# Tuning a nanobody against an Actinomycetes histidine kinase-like protein

The target is a histidine kinase-like protein from Actinomycetes: MPVVRFGFSPAPVHVRTARLVASSVAQQAPLPGELLSEVRQATGEACSRAVVRHRRFGISDLVRMQLTIGAHFVAEVADFAPVTSTQLRDVSPDPADLTTQTADDDTLTEEVALTLLAGLVTDLQVIEAPDGIGSIVRMSWPL

The starting nanobody, numbered sequentially rather than by an antibody scheme, is: DVQLQASGGGSVQAGGSLRLSCVASQNLDEFFSVGWYRQVPGSQRERVALIRPSKIKYAGSVEGRFTISRDNAKNSIYLQMNNLKPEDSAVYYCRASDFSDYWGQGTQVTVSS

Predicted structure:
Amino acid sequence: MPVVRFGFSPAPVHVRTARLVASSVAQQAPLPGELLSEVRQATGEACSRAVVRHRRFGISDLVRMQLTIGAHFVAEVADFAPVTSTQLRDVSPDPADLTTQTADDDTLTEEVALTLLAGLVTDLQVIEAPDGIGSIVRMSWPL
Amino acid sequence: DVQLQASGGGSVQAGGSLRLSCVASQNLDEFFSVGWYRQVPGSQRERVALIRPSKIKYAGSVEGRFTISRDNAKNSIYLQMNNLKPEDSAVYYCRASDFSDYWGQGTQVTVSS
Repeated sequence: MPVVRFGFSPAPVHVRTARLVASSVAQQAPLPGELLSEVRQATGEACSRAVVRHRRFGISDLVRMQLTIGAHFVAEVADFAPVTSTQLRDVSPDPADLTTQTADDDTLTEEVALTLLAGLVTDLQVIEAPDGIGSIVRMSWPL
Repeated sequence: DVQLQASGGGSVQAGGSLRLSCVASQNLDEFFSVGWYRQVPGSQRERVALIRPSKIKYAGSVEGRFTISRDNAKNSIYLQMNNLKPEDSAVYYCRASDFSDYWGQGTQVTVSS
């Protein structure tokens, strides 16, 4: 079962590279072309969110990524930023409600990113570390 | 798959010390975190000590008495437990995590009054 694991410095310029790596690996999977577009967009959004979280909290550790080809194509992005309340599961479609829930532009950006991912990827999990530091965004597509 | 082998448990009088060891089947730098948990029958496992690339974290009840460390050359994680109390009696489990969680088998620590 092919597994690709890598890390990148938490800078916006590296999100493009991470997305290209994910796209290249996904092309090795028997994914329909429309799902390839979802993988490309979703991995970009998840990586961008991880970069924002590391930069917000001054974390220089690498963002870590894992791509797995098995019964599903699985893309996972790990960051090591402190976990805050990120419960957006039933997010209102009204953008004004999102902006009134936070006073921090970076927190709002993170919440919007999760909302976009939830609308884009039906098999999405956000797995937060029990000690409140670090989280994994796991995205899965059936093969 | 990743394997973790825990050892070093035993019986000790209150105020005593024990040192737990856990050997991983791969290099510790491949994990996001490594650490120790404990469980008393009928309760959930609770975190005792955790090492991340940039940070070590302890449970408040053991801070100052327990020290976690690692030896990358031996793929080993240690928990030095000093000034042990009866409430520290539990089964201790080592844990390593990357995108998945890996658990060792438990090692019993028993502290008598």

All structures and binding changes here come from a model's prediction for each variant, and none is measured.

## K57R

What happens when the binder's Lys57, in CDR2, becomes arginine?

Computed binding stays about level, so the starting design remains the baseline. Lys57 only grazes the target's Asp131, and arginine keeps the positive charge without finding a lasting partner. Elsewhere, the backbone of binder Ser54 gains a hydrogen bond to target Asp61, with no evident benefit.

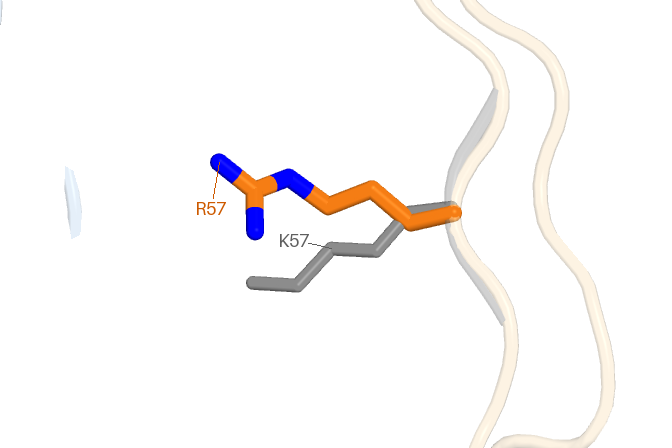
K57R is shown with the old binder laid onto the new pose; in all close-ups the old side chain is gray, the new one orange and any target residues blue. In every panel, a dashed line is a polar contact in that particular model; only those that persist from model to model count as bonds in the text.

## R52V

How does the design respond to valine in place of Arg52 in CDR2?

Computed binding goes up, and R52V joins the baseline. Arg52 forms a salt bridge with target Asp131, hydrogen-bonds to the backbone of target Ile133 and rests against that residue. Valine keeps only the contact with Ile133, while neighboring binder Pro53 now meets target Phe80. A compact nonpolar side chain may let the loop settle onto this hydrophobic patch, outweighing the lost polar bonds.

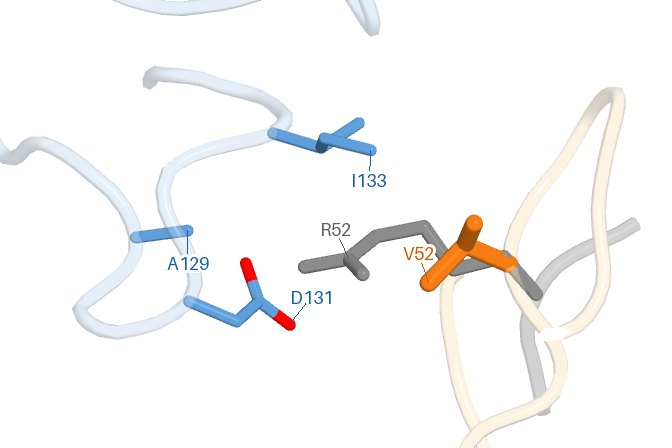
R52V is shown with target Ala129, Asp131 and Ile133.

## F32Y

What does adding a hydroxyl do, turning Phe32 in CDR1 into tyrosine?

It sends computed binding far down, and Phe32 stays. The phenylalanine ring lies against target Arg64, Ala78 and Phe80, whereas the tyrosine variant cannot be placed reliably on the target. The site may lack the room or the hydrogen-bond partner that a hydroxyl needs.

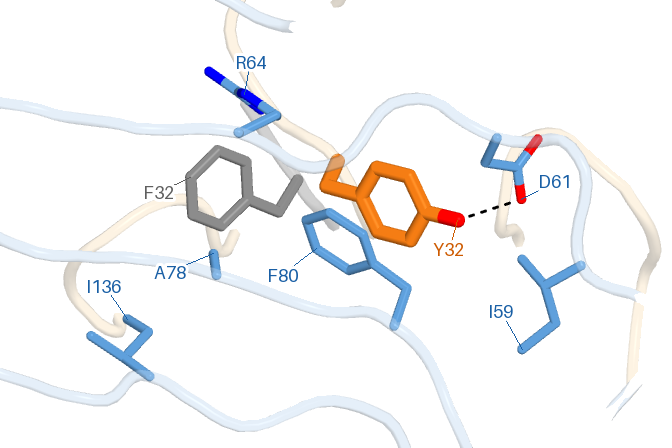
F32Y is shown with target Ile59, Asp61, Arg64, Ala78, Phe80 and Ile136.

## F99K

What follows when Phe99 in CDR3 becomes lysine?

Computed binding goes down sharply, leaving the baseline as it is. Phe99 spreads across the target's strands, touching Arg64, Met65, Gln66, Glu76, Ala78 and Ile136. With lysine, the model finds no convincing bound arrangement. Although lysine could in principle pair with Glu76, a thin charged chain probably makes a poor substitute for a broad ring.

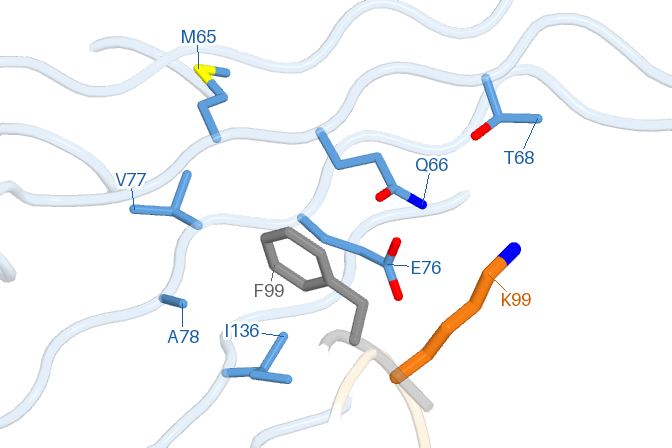
F99K is shown with target residues including Met65, Gln66, Glu76, Ala78 and Ile136.

## D29G

Where does replacing Asp29 in CDR1 with glycine lead?

Computed binding goes down a long way, so Asp29 is kept. The aspartate only brushes target Arg64, yet without it the binder's placement becomes uncertain. So light a contact does not explain the loss, which may involve loop shape or charge.

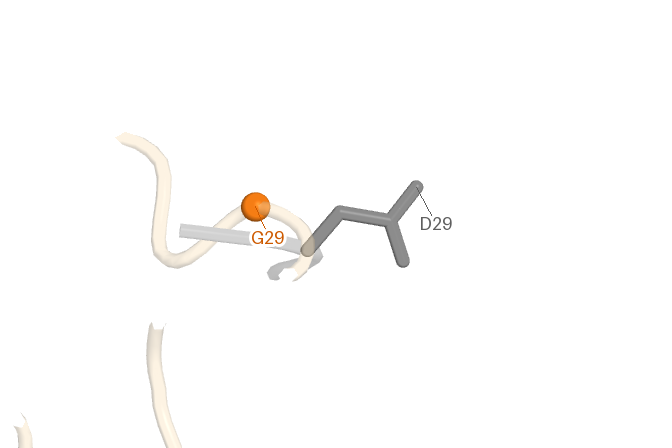
D29G is shown with no target residue near enough to draw.

## F99Y

How does tyrosine compare with Phe99 in CDR3?

Computed binding hardly moves, and the baseline keeps phenylalanine. Tyrosine still lies against target Gln66, Glu76 and Ile136, and trades packing with Arg64, Met65 and Ala78 for contact with Arg5. It also hydrogen-bonds to the backbone of Met65, while its own backbone bonds to target Arg138. Unlike the site around binder Phe32, this one appears able to satisfy a ring's hydroxyl.

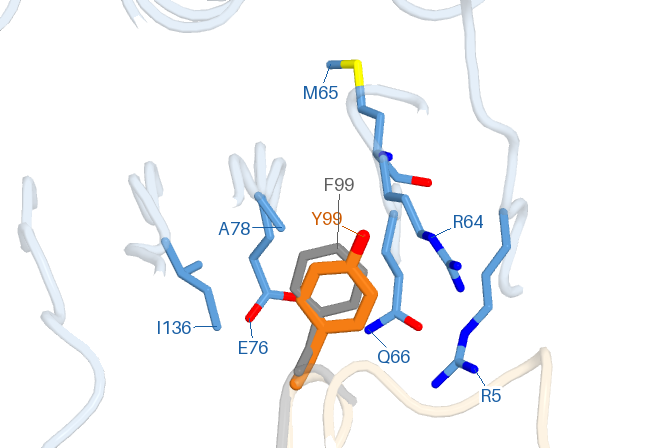
F99Y is shown with target residues including Arg5, Met65, Gln66, Glu76 and Ile136.

## S54L

What is the effect of swapping Ser54 in CDR2 for leucine?

Computed binding goes down, and serine stays. Leucine presses against target Asp61, which serine only skims, but binder Val52 loses its contact with target Ile133. A bulky nonpolar group offers little to a carboxylate and may shift the loop away from a more useful contact.

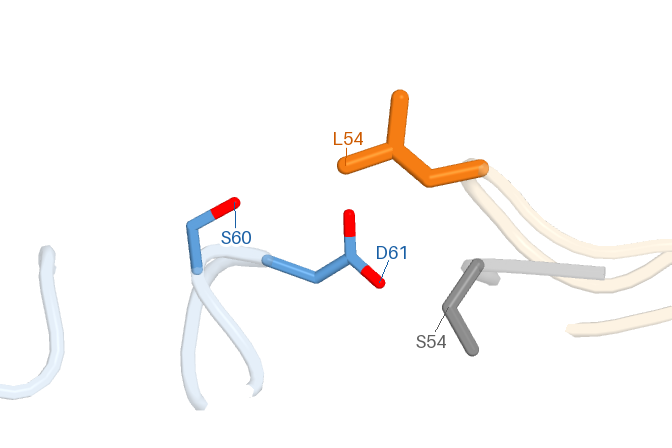
S54L is shown with target Ser60 and Asp61.

## E30G

What comes of replacing Glu30 in CDR1 with glycine?

This step takes computed binding up, and the baseline becomes R52V/E30G. Position 30 itself touches little: glutamate grazes target Arg5, and glycine grazes target Arg64.

The larger changes lie elsewhere. Target Asp131 gains a hydrogen bond from binder Tyr37 and a salt bridge from binder Arg95, while its backbone loses a hydrogen bond from binder Lys57. Binder Ser54 also bonds to target Asp61. Glycine's flexibility may allow the whole nanobody to seat itself differently.

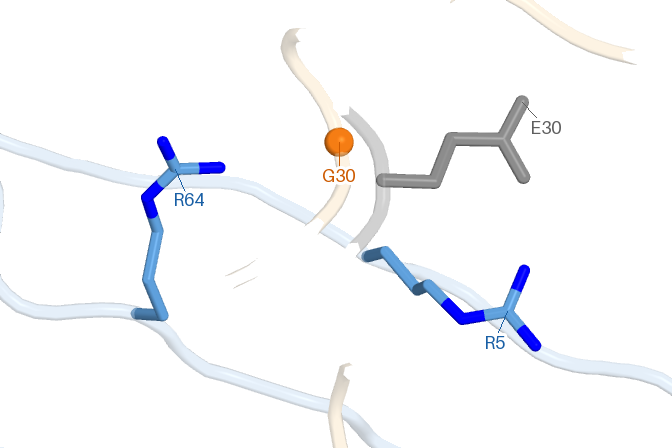
E30G is shown with target Arg5 and Arg64.

## F32E

How does glutamate fare in place of Phe32 in CDR1?

Computed binding goes down steeply, and the substitution is dropped. The ring that covers target Arg64, Ala78 and Phe80 is gone, and no dependable complex emerges. Any attraction to Arg64 apparently cannot repay the cost of putting a charge against the two nonpolar residues.

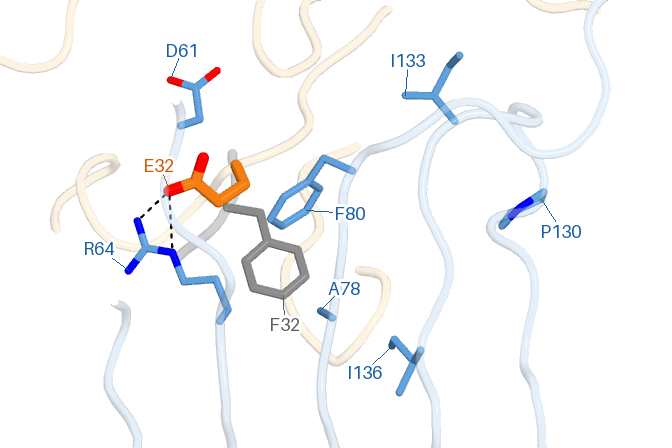
F32E is shown with target residues including Asp61, Arg64, Ala78 and Phe80.

## S100N

What happens if Ser100 in CDR3 becomes asparagine?

Computed binding is essentially unchanged, and the baseline keeps serine. Ser100 has no consistent target contact, and asparagine only just reaches target Arg5. Either small polar residue seems acceptable at this edge of the interface.

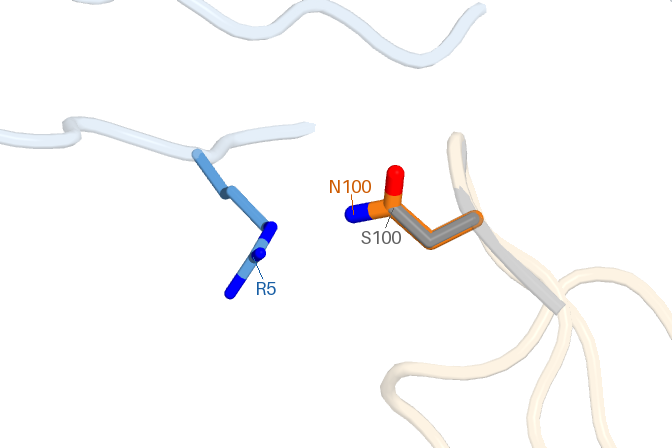
S100N is shown with target Arg5.

## S97P

What does proline do in place of Ser97 in CDR3?

It brings computed binding down, so Ser97 remains. Both residues rest against target Pro130, but the surroundings rearrange. Target Arg64 loses its contact with binder Phe32 and bonds to the binder's backbone at Gly30 instead of Asp29. Phe32 picks up target Ala129 and Gly134, while binder Pro53 leaves target Asp61. Proline's rigid backbone may tilt the binder enough to disturb the other loops.

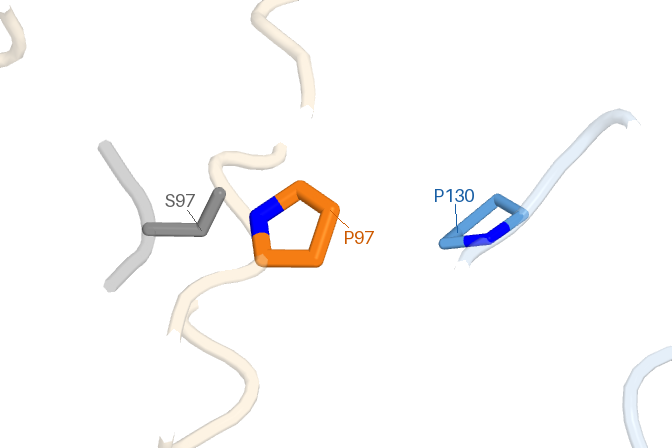
S97P is shown with target Pro130.

## D29Y

How does the design respond when Asp29 in CDR1 becomes tyrosine?

Computed binding goes far down, and the baseline stands. In that baseline, the backbone of Asp29 hydrogen-bonds to target Arg64. Tyrosine makes no stable contact, and the binder also loses the packing of Phe32 against Arg64 and of Ser97 against target Pro130. Since glycine also does badly, aspartate may hold the loop in shape or complement the charge of Arg64.

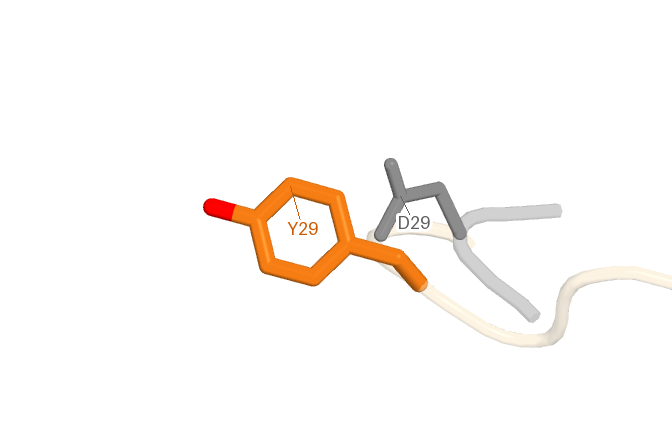
D29Y is shown with no target residue near enough to draw.

## S97V

What results from exchanging Ser97 in CDR3 for valine?

Computed binding goes down heavily, and serine is retained. Valine keeps the contact with target Pro130, which binder Arg95 now shares. However, binder Asp29 loses its backbone bond to target Arg64, and binder Val52 parts from target Ile133. As with proline, a bulkier nonpolar residue seems to preserve the local contact while unsettling distant ones.

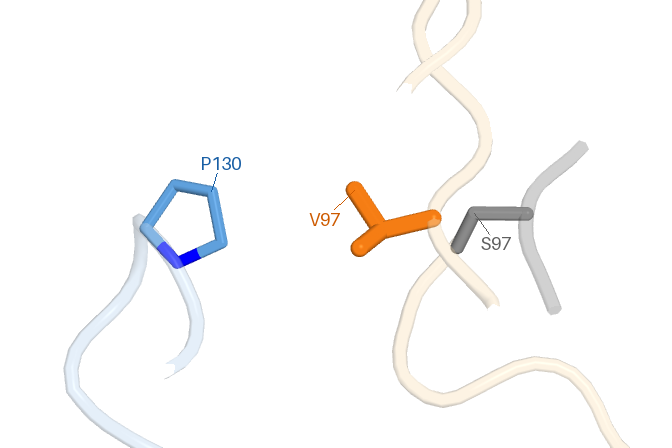
S97V is shown with target Pro130.

## F99I

How does isoleucine serve in place of Phe99 in CDR3?

Computed binding goes down by a wide margin, so Phe99 stays. Its broad contact with the target's strands gives way to a complex the model cannot settle. With tyrosine tolerated and lysine costly, this suggests that the site favors a flat aromatic ring, and that hydrophobicity alone is not enough.

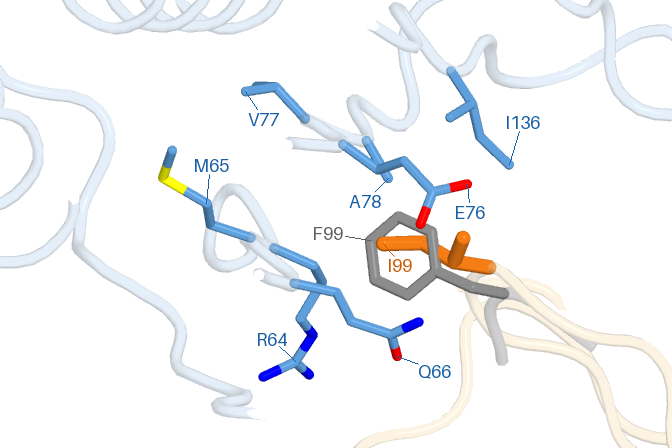
F99I is shown with target Arg64, Met65, Gln66, Glu76, Val77, Ala78 and Ile136.

## F32Y/S33T

What happens when CDR1 takes both tyrosine for Phe32 and threonine for Ser33?

The pair drives computed binding far down, and neither is kept. In the baseline, Phe32 covers target Arg64, Ala78 and Phe80, while Ser33 lightly touches target Asp131 and Ile133. The variant has no trustworthy placement. F32Y alone is similarly damaging on an earlier baseline, so it could account for the loss, and the effect of S33T itself is unknown.

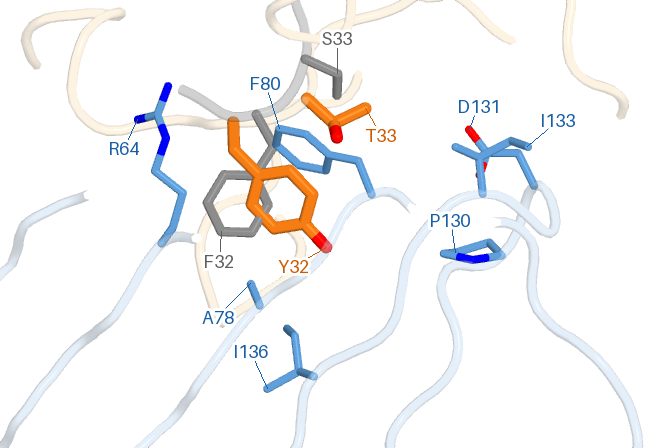
F32Y/S33T is shown with target residues including Arg64, Ala78, Phe80, Asp131 and Ile133.

## D29L/P53G

What follows from changing Asp29 in CDR1 to leucine and Pro53 in CDR2 to glycine?

Computed binding goes down sharply, and the baseline holds. Asp29 supplies a backbone bond to target Arg64, and Pro53 sits against target Asp61 and Phe80. With both replaced, the binder's position is unresolved. This step alone cannot divide the loss between them.

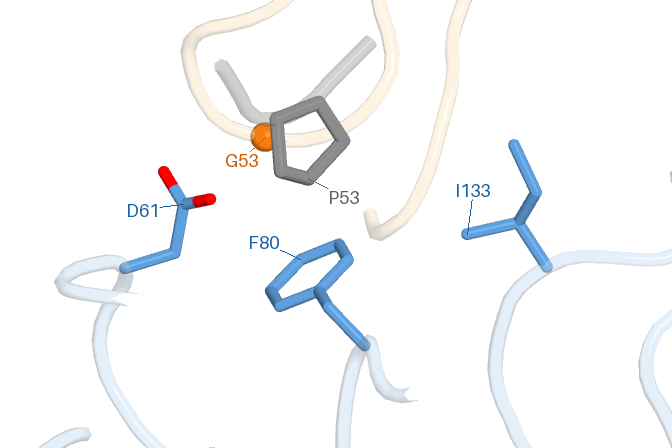
The P53G substitution of this pair is shown with target Asp61, Phe80 and Ile133.

## P53G

What does glycine at the binder's Pro53 do on its own?

Computed binding again goes far down, so proline stays. Glycine removes the ring that meets target Asp61 and Phe80, and no reliable complex is predicted. Proline probably provides both a packing surface and a firm CDR2 turn. Its removal is enough for a large loss without D29L, though that does not show D29L to be harmless.

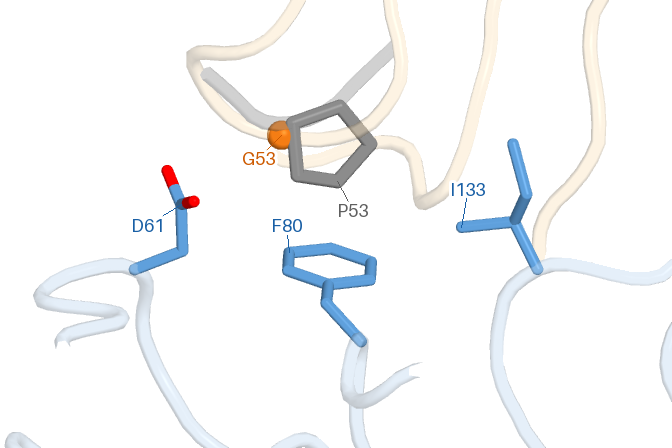
P53G is shown with target Asp61, Phe80 and Ile133.

## S100N/D101S

How does the design fare with asparagine for Ser100 and serine for Asp101, both in CDR3?

Computed binding goes up, and both substitutions enter the baseline. Asn100 now grazes target Pro130, as position 101 does before and after, and binder Ser97 gains a hydrogen bond to target Asp131. Because S100N alone makes little difference, the gain points to D101S or to the combination. Removing a negative charge may ease the loop's approach to the acidic Asp131.

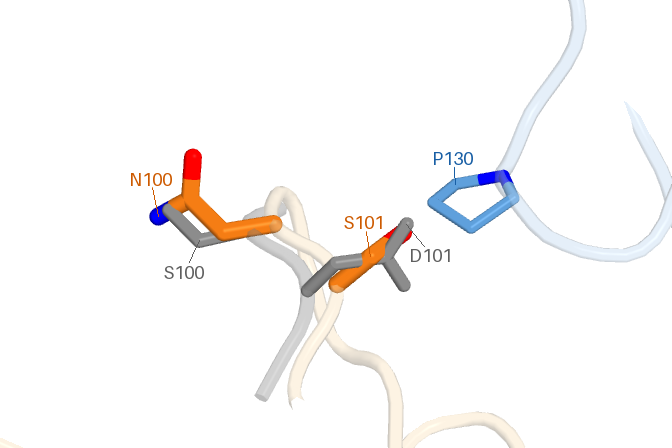
S100N/D101S is shown with target Pro130.

## R52V/E30G/S100N/D101S

The best design carries these four substitutions, with computed binding far above the start and a confidently predicted interface.

Its sequence is: DVQLQASGGGSVQAGGSLRLSCVASQNLDGFFSVGWYRQVPGSQRERVALIVPSKIKYAGSVEGRFTISRDNAKNSIYLQMNNLKPEDSAVYYCRASDFNSYWGQGTQVTVSS

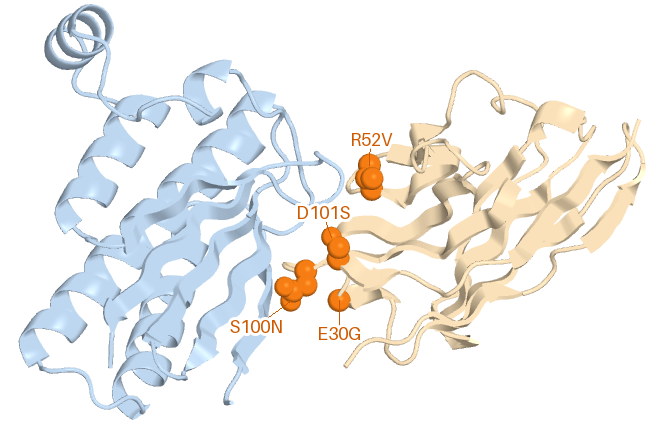
The whole final complex is shown with the target pale blue, the binder pale orange and the side chains that differ from the start as orange spheres.

The predictions favor two aromatic anchors on the binder. Position 32 suits phenylalanine, lying against target Arg64, Ala78 and Phe80, and position 99 accepts phenylalanine or tyrosine across the target's strands. In CDR2, compact Val52 and rigid Pro53 meet target Ile133 and Phe80 respectively.

Polar contacts surround these anchors. Target Asp131 is the hub, drawing hydrogen bonds from binder Ser33, Tyr37 and Ser97, a salt bridge from Arg95, a bond to its backbone from Arg47 and packing from Leu50. Binder Asp98 pairs with target Arg5, binder Ser54 with target Asp61, and the backbone of binder Asp29 with target Arg64. Several of these binder residues are never varied, so their importance is inferred from contacts alone.

For predicted binding, it pays to keep aspartate at binder position 29, glycine at 30, small polar serines at 54 and 97, and the Asn100/Ser101 pair. The changes to avoid are a hydroxyl or negative charge at 32, a nonaromatic residue at 99, glycine at 53, and bulkier nonpolar side chains at 54 or 97.